Designing a nanobody against a 2Fe-2S domain protein

The target is the 2Fe-2S iron-sulfur cluster binding domain-containing protein from a Bdellovibrionales bacterium.

Target sequence: MRDKVWVGEATGEKQDCETLTAVINGEKTSIPYDGKSSVLEAFISKGVDAPYSCQSGSCMACLGKVTQGKVYMDELYILSEDNVKAGECLTCQSFPAAKEVVINYDEV

Starting nanobody, numbered sequentially along the chain: QVQLQESGGGLVQAGGSLRLSCAASGNTSSINLYGWYRQAPGKEREFVAAILRRGTTYYADSVKGRFTISRDNAKNTVYLQMNSLKPEDTAVYYCASLHQMYWGQGTQVTVSS

Structure prediction before any mutation:
């Protein structure tokens, strides 16, 4: 059994996500979360212009920093544990796991 | 808008080295993440390396230990030092601003056996 890779706040219980927020070029855009999409898919589905390329975890184009809440990924992909400790995730492979999750693309 | 221009490509024998440069101009203050991709004939473009403004670097497994990405923020320039080159490194190398997906025109690297 593979352990998940957790990114973000270490405290608090895992919770179903209600609100997912992107910070892109200084602007915050909040969307309701559908309960099943990756972070990237959720943003795209609501018209948020979130960056991506490969969508497979093999590049860095979707990189974001979790600044509120937490997410999980099935594995590290191209990231190191130091990236994860710094709050960085590949949003195309990440799933939100707190009531409110904020992804900041400007702080990476 | 941002413009990216690569240079430094060429022909080199296996085991050799090349240093690629990518000069960025325009509204570069908003770019936190630069990278290099490459595309060999008949293949899809693949990720090579990336660097954050704060200096953190990332590499594809196929180039770890051989390639080094760096940047000079004062010159708005990103570099790719390629050592121990192999024929399979032959490709057009593209510089990119990864969040905005701006691309340069590419520079050819050819590694002969």
């Amino acid at each position: 059994m593979r352990d998940k890779v957790w990114v973000g706040e270490a405290t608090g219980e895992k919770q179903d996500c209600e609100t997912l927020t992107a910070v892109i070029n200084g602007e915050k855009t909040s969307i309701p979360y559908d309960g099943k999409s990756s972070v990237l898919e959720a943003f795209i589905s609501k018209g948020v212009d979130a960056p991506y390329s490969c969508q497979s975890g093999s590049c860095m184009a979707c990189l974001g920093k979790v600044t509120q809440g937490k997410v999980y990924m099935d594995e590290l992909y191209i990231l190191s544990e130091d990236n994860v400790k710094a709050g960085e995730c590949l949003t195309c492979q990440s799933f939100p796991a707190a009531k409110e999750v904020v992804i900041n693309y400007d702080e990476v | 808008q941002v413009q990216l221009q690569e240079s430094g490509g060429g022909l080199v024998q296996a085991g050799g080295s090349l240093r690629l440069s990518c000069a960025a101009s325009g509204n570069t203050s908003s770019i936190n993440l630069y990278g290099w991709y490459r595309q060999a004939p008949g293949k899809e473009r693949e990720f090579v390396a990336a660097i954050l403004r704060r200096g953190t670097t990332y590499y594809a497994d196929s180039v770890k230990g051989r390639f080094t990405i760096s940047r000079d923020n004062a010159k708005n320039t990103v570099y790719l030092q390629m050592n121990s080159l192999k024929p399979e490194d032959t490709a057009v190398y593209y510089c990119a601003s990864l969040h905005q997906m701006y691309w340069g025109q590419g520079t050819q690297v050819t590694v002969s056996s």

All structures and all gains or losses in binding described here are computational estimates, not measurements.

Is it correct to say that H99R, in the binder's CDR3, outperforms the starting design, which has no reliable placement on the target? No, it is predicted to underperform. Arginine brings a longer, positively charged side chain, but the mutant cannot be placed reliably either, so no contacts explain the drop.

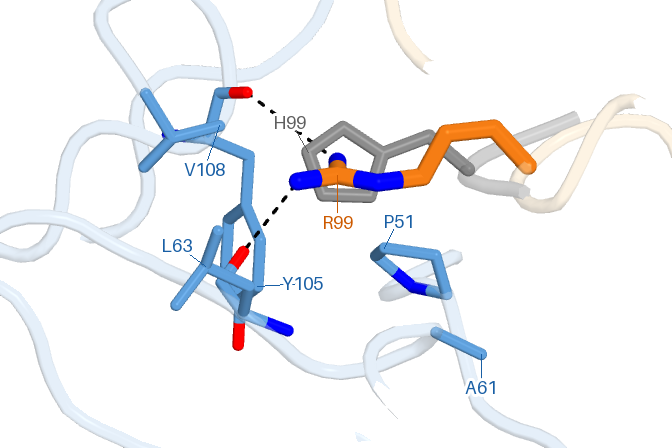
H99R is shown near target Pro51, Leu63 and Tyr105, with the old side chain gray, the new one orange and target residues blue. These views use one predicted model apiece and draw its polar contacts as dashes; a bond that most other predictions lack is treated as absent in the text.

What does L52W, which puts a bulky aromatic in place of a CDR2 leucine with no known partners, do to binding? It impairs predicted binding. The added hydrophobic surface does not settle the nanobody onto the target, and the starting sequence remains the working design.

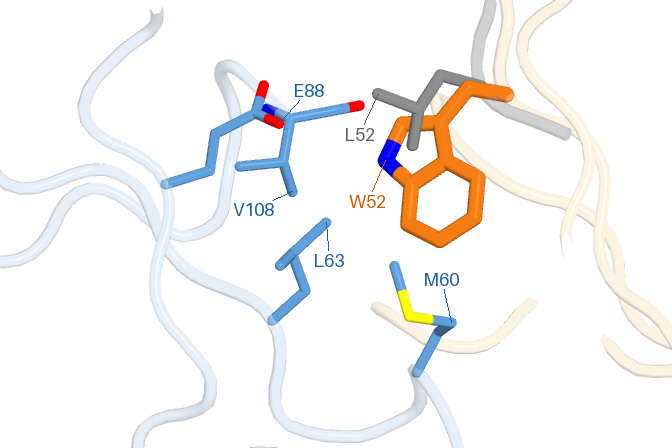
L52W is shown with target Met60, Leu63, Glu88 and Val108.

Does M101E, replacing a CDR3 methionine whose contacts are likewise unknown, improve binding, or is it a liability? It is a predicted liability. Glutamate puts a negative charge where a nonpolar chain was, but without a dependable complex the cause stays open.

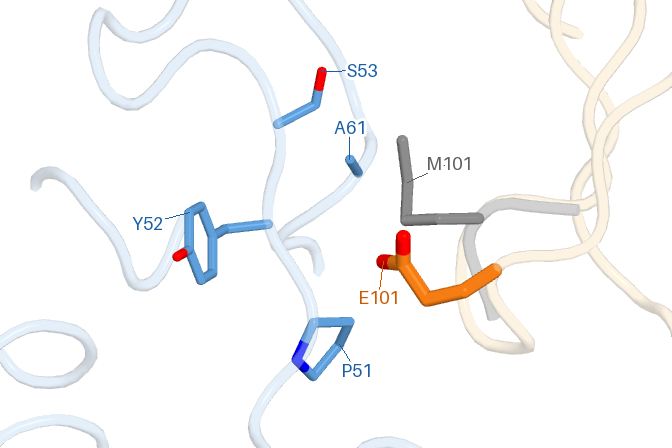
M101E is shown with target Pro51, Tyr52, Ser53 and Ala61.

Does a mutant combining Y58E in CDR2 with L98V and H99Y in CDR3 outperform the working design? No, its computed binding is weaker. Neither version docks convincingly, and the effects of the new acid, the shorter hydrophobic chain and the larger ring cannot be separated.

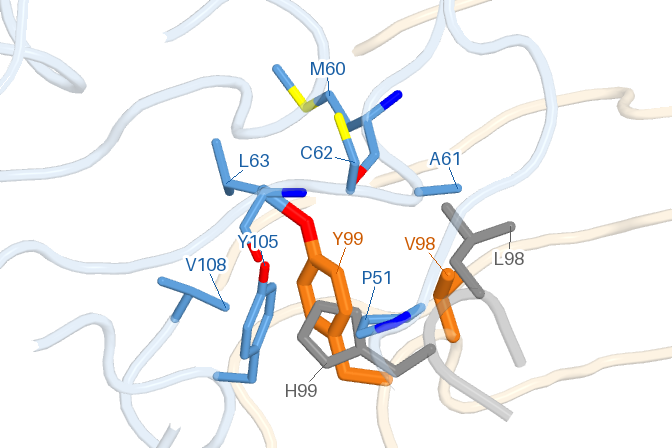
H99Y and L98V are shown with target Pro51, Met60, Leu63 and Tyr105.

What happens to binding when L52F and R54E in CDR2 accompany H99I in CDR3? It is predicted to weaken. The mutant reverses a charge and adds hydrophobic character, yet its position on the target is still uncertain, and no single change can be blamed.

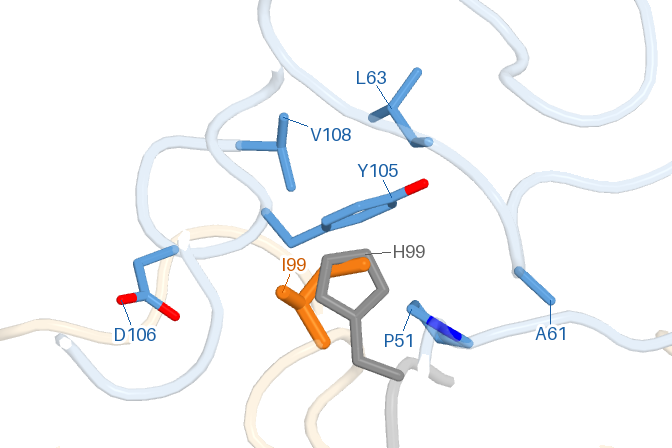
H99I is shown with target Pro51, Leu63, Tyr105 and Val108.

Is L52F on its own a help or a liability? It is a liability in the predictions, again with no trustworthy complex to explain why. Phenylalanine, like tryptophan, does worse than leucine here, and the working design is still the starting sequence.

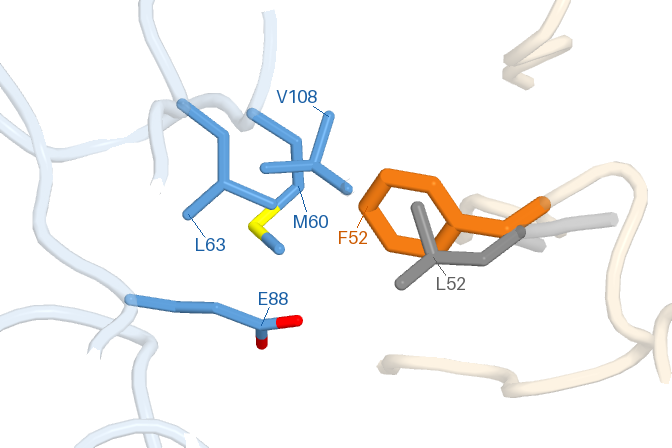
L52F is shown with target Met60, Leu63, Glu88 and Val108.

Is it correct to say that Y58H, which swaps a CDR2 tyrosine with no established contacts for a smaller polar ring, outperforms the working design? Yes, by a large predicted margin, and it becomes the working design. The nanobody now takes up a defined position, with its His58 against target Met60, Ile78 and Leu79 and hydrogen bonded to target Asn83. Histidine probably fits this hydrophobic patch and its polar edge better than the longer tyrosine does.

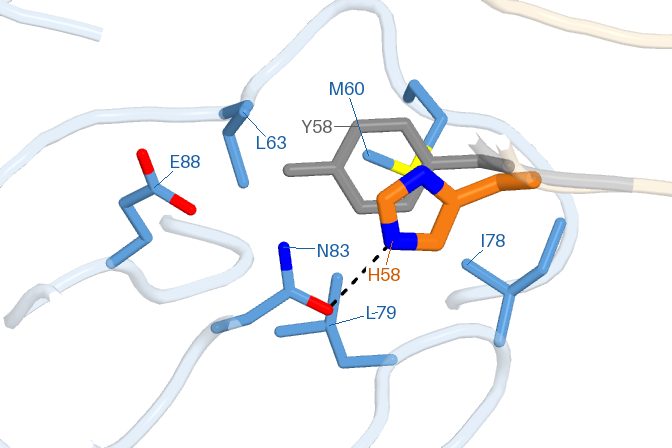
Y58H is shown with target Met60, Ile78, Leu79 and Asn83.

What do R53K and H58Y in CDR2, together with H99R in CDR3, do to binding? Beforehand, binder Arg53 has no consistent partner and His58 makes the contacts just described. Binder His99 rests on target Pro51 and Tyr105 and hydrogen bonds to the target backbone at Leu63 and Tyr105.

The combination greatly impairs predicted binding, and the defined docking disappears. Restoring tyrosine at 58 is a likely cause, though H99R was unfavorable alone and may contribute.

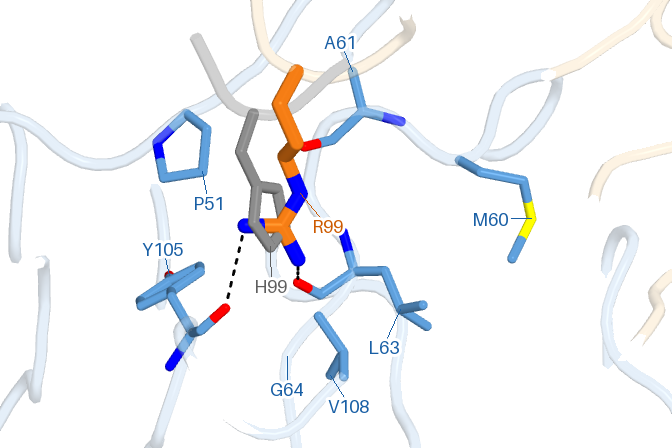
H99R is shown with target Pro51, Leu63, Gly64 and Tyr105.

Does L33F help or hurt, given that this CDR1 leucine touches target Met60, Leu63 and Val108? It is predicted to hurt badly and is not kept. The mutant has no reliable placement, which suggests that a rigid ring is too bulky here, even among hydrophobic neighbors.

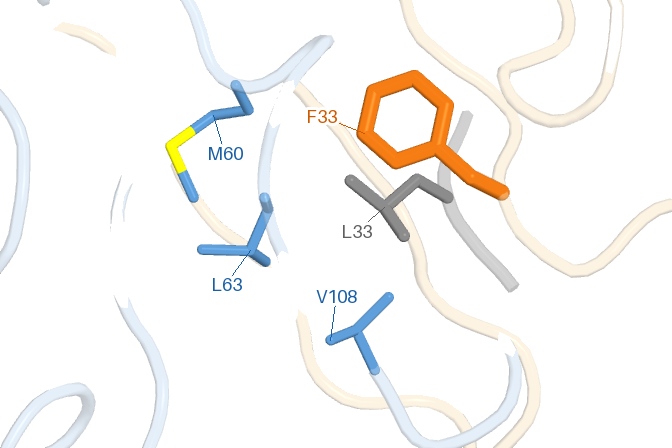
L33F is shown with target Met60, Leu63 and Val108.

Does L98Y, at a CDR3 leucine that leans on target Met60, outperform the working design? No, it falls far short in computed binding. No new contacts can be assigned with confidence. Tyrosine may be too large for the space beside the methionine, or its hydroxyl may lack a partner.

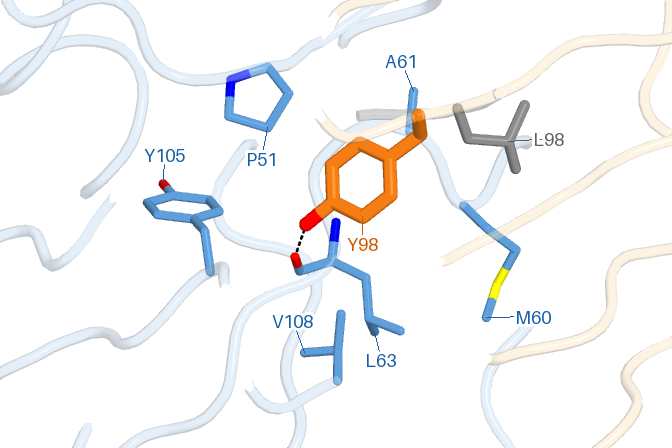
L98Y is shown with target Pro51, Met60, Ala61 and Leu63.

How does L52Y affect binding, now that binder Leu52 lies against target Leu63? It sharply impairs predicted binding, and the nanobody loses its settled position. Tryptophan, phenylalanine and tyrosine have each done worse than leucine here, so the site probably has little room for an aromatic ring.

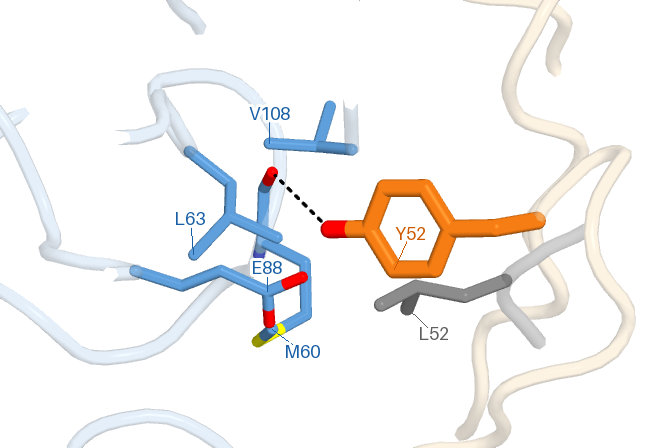
L52Y is shown with target Met60, Leu63, Glu88 and Val108.

Is L52P, replacing that same leucine beside target Leu63, an improvement or a liability? It is a large predicted liability, although the complex stays defined. Binder Pro52 touches target Val108 instead, while binder Asn32 and Leu33 lose hold of Val108 and binder Arg54 loses its salt bridge to target Asp82. New packing of binder Tyr37, His58 and Met101 against target Cys59, Asn83 and Ser53, respectively, does not compensate. Proline's constrained backbone may distort CDR2 and shift the interface.

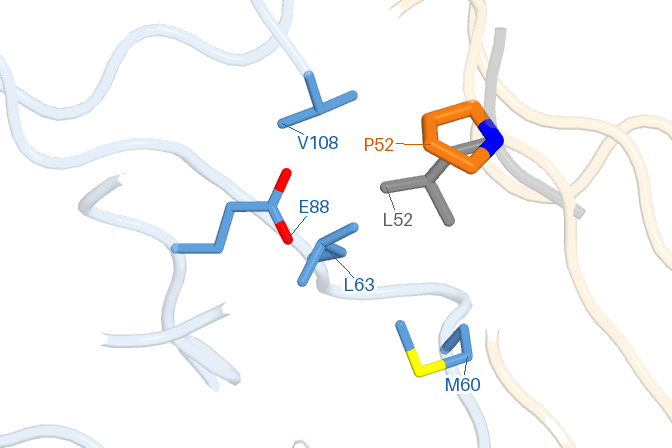
L52P is shown with target Met60, Leu63, Glu88 and Val108.

Is it correct to say that R54S, removing a CDR2 arginine that forms salt bridges with target Asp82 and Glu88, outperforms the working design? No, it is predicted to do far worse, leaving Y58H as the only change carried so far. The mutant no longer docks convincingly. Short, neutral serine presumably cannot replace arginine's long reach to polar groups on the target.

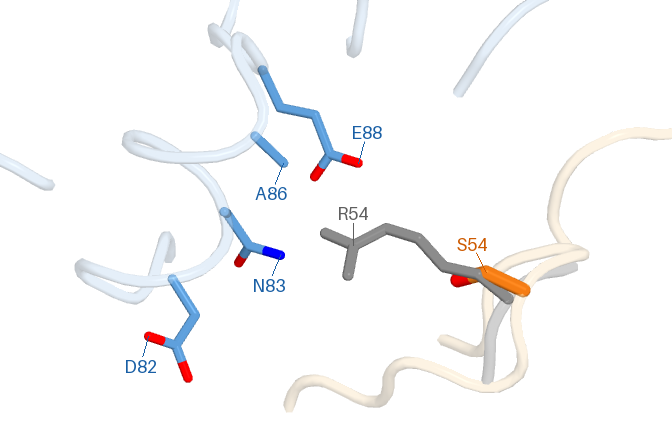
R54S is shown with target Asp82, Asn83, Ala86 and Glu88.

What does H58N do to binding, where the histidine touches target Met60, Ile78 and Leu79 and hydrogen bonds to Asn83? It enhances predicted binding and joins the working design. Binder Asn58 keeps the Met60 contact and the bond to Asn83, and trades packing against Ile78 and Leu79 for a hydrogen bond to the Ile78 backbone. Binder framework residue Phe47 also gains contact with target Ser58. A compact amide seems to match the polar groups here better than either ring.

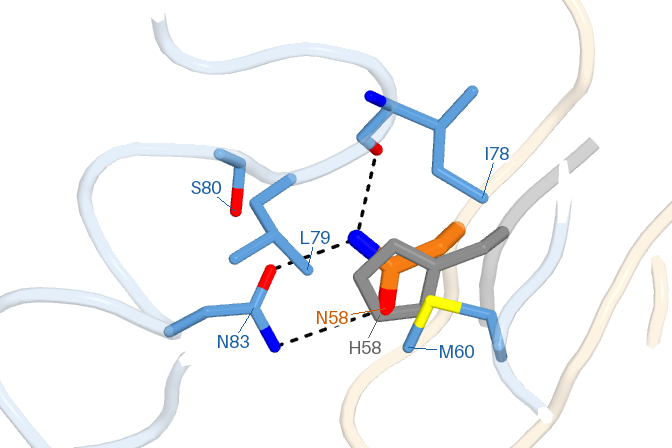
H58N is shown with target Met60, Ile78, Leu79 and Asn83.

Does T56I, at a CDR2 threonine that hydrogen bonds to target Asp82, improve binding or detract from it? It detracts from predicted binding, so the working design stands. Isoleucine lies against target Asp82 and Asn83, but its side chain cannot hydrogen bond, and binder Arg54 loses its salt bridge to Asp82. In this setting, the new packing apparently does not repay the lost polar contacts.

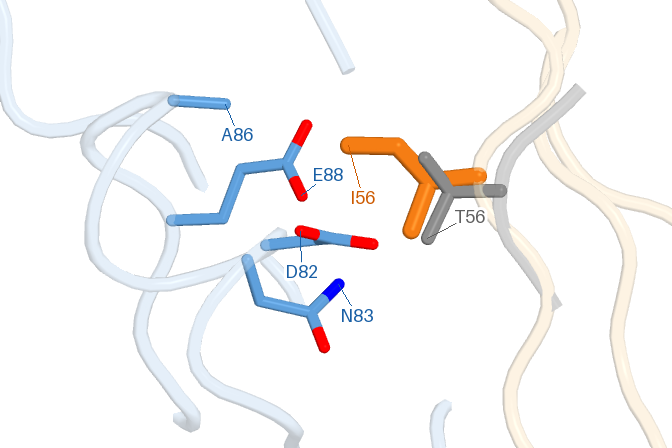
T56I is shown with target Asp82, Asn83, Ala86 and Glu88.

Does a mutant with L33G in CDR1 and L52S and T56I in CDR2 outperform the working design? At this point binder Leu33 touches target Val108, binder Leu52 touches target Leu63, and binder Thr56 bonds to target Asp82.

Yes, it is predicted to bind better, and all three changes are kept. Binder Gly33 has no lasting contact, Ser52 only grazes target Val108, and Ile56 again meets target Asp82 and Asn83. Binder Asn32 gains packing with target Asp106, and binder Gln100 gains a hydrogen bond to target Ser53. Meanwhile, binder Phe47 leaves target Ser58, and binder Arg54 loses its Asp82 salt bridge and sits near the like-charged target Lys65.

These mixed contacts do not fully explain the gain. Since T56I alone was unfavorable, shrinking one or both leucines may let the nanobody settle differently, but neither change is tested separately.

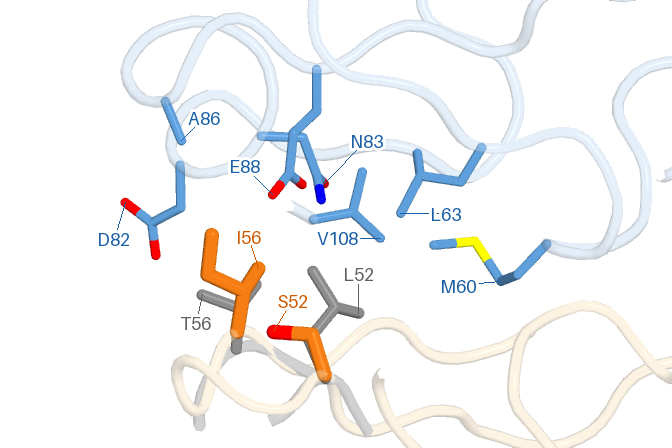
T56I and L52S are shown with target Leu63, Asp82, Asn83 and Val108.

This last mutant is the best design overall, with far better predicted binding than the start, from which it differs by L33G, L52S, T56I and Y58N.

Final sequence: QVQLQESGGGLVQAGGSLRLSCAASGNTSSINGYGWYRQAPGKEREFVAAISRRGITNYADSVKGRFTISRDNAKNTVYLQMNSLKPEDTAVYYCASLHQMYWGQGTQVTVSS

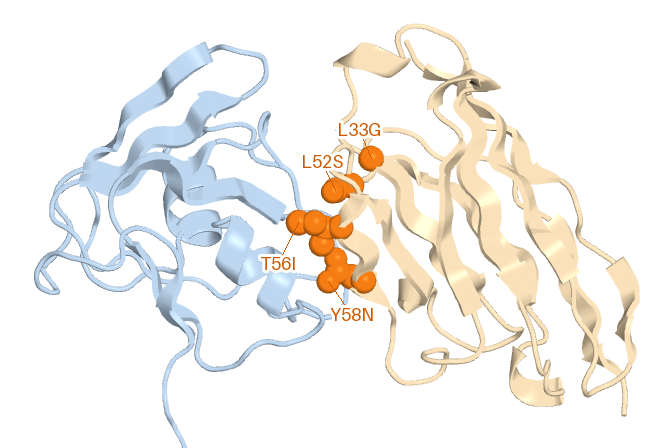
The whole final complex is shown with the target pale blue, the binder pale orange and the side chains that differ from the start as orange spheres.

Against this target, the predictions most clearly favor a compact polar side chain at binder position 58. Asparagine is the best of those tried, touching target Met60 while hydrogen bonding to Asn83 and the Ile78 backbone. Nonpolar packing accompanies it: binder Phe47 covers target Cys59, Met60 and Ile78, binder Tyr37 meets Cys59, and binder Ala50 meets Met60, though none of these three is varied.

In CDR3, the predictions favor keeping Leu98, Met101 and His99, whose ring rests on target Pro51 and Tyr105 and bonds to the Leu63 backbone. Binder amides extend the interface, Gln100 at target Ser53 and Ala61, and Asn32 at target Asp106 and Val108. Arginine is favored over serine at binder position 54, perhaps for its reach as much as its charge, since it ends up bonded to the target Glu107 backbone without its earlier salt bridges.

The predictions disfavor aromatic rings at binder positions 33, 52 and 98, tyrosine at 58, proline at 52, arginine at 99 and glutamate at 101. Small residues at 33 and 52 with isoleucine at 56 are favored as a set, while that isoleucine alone is not.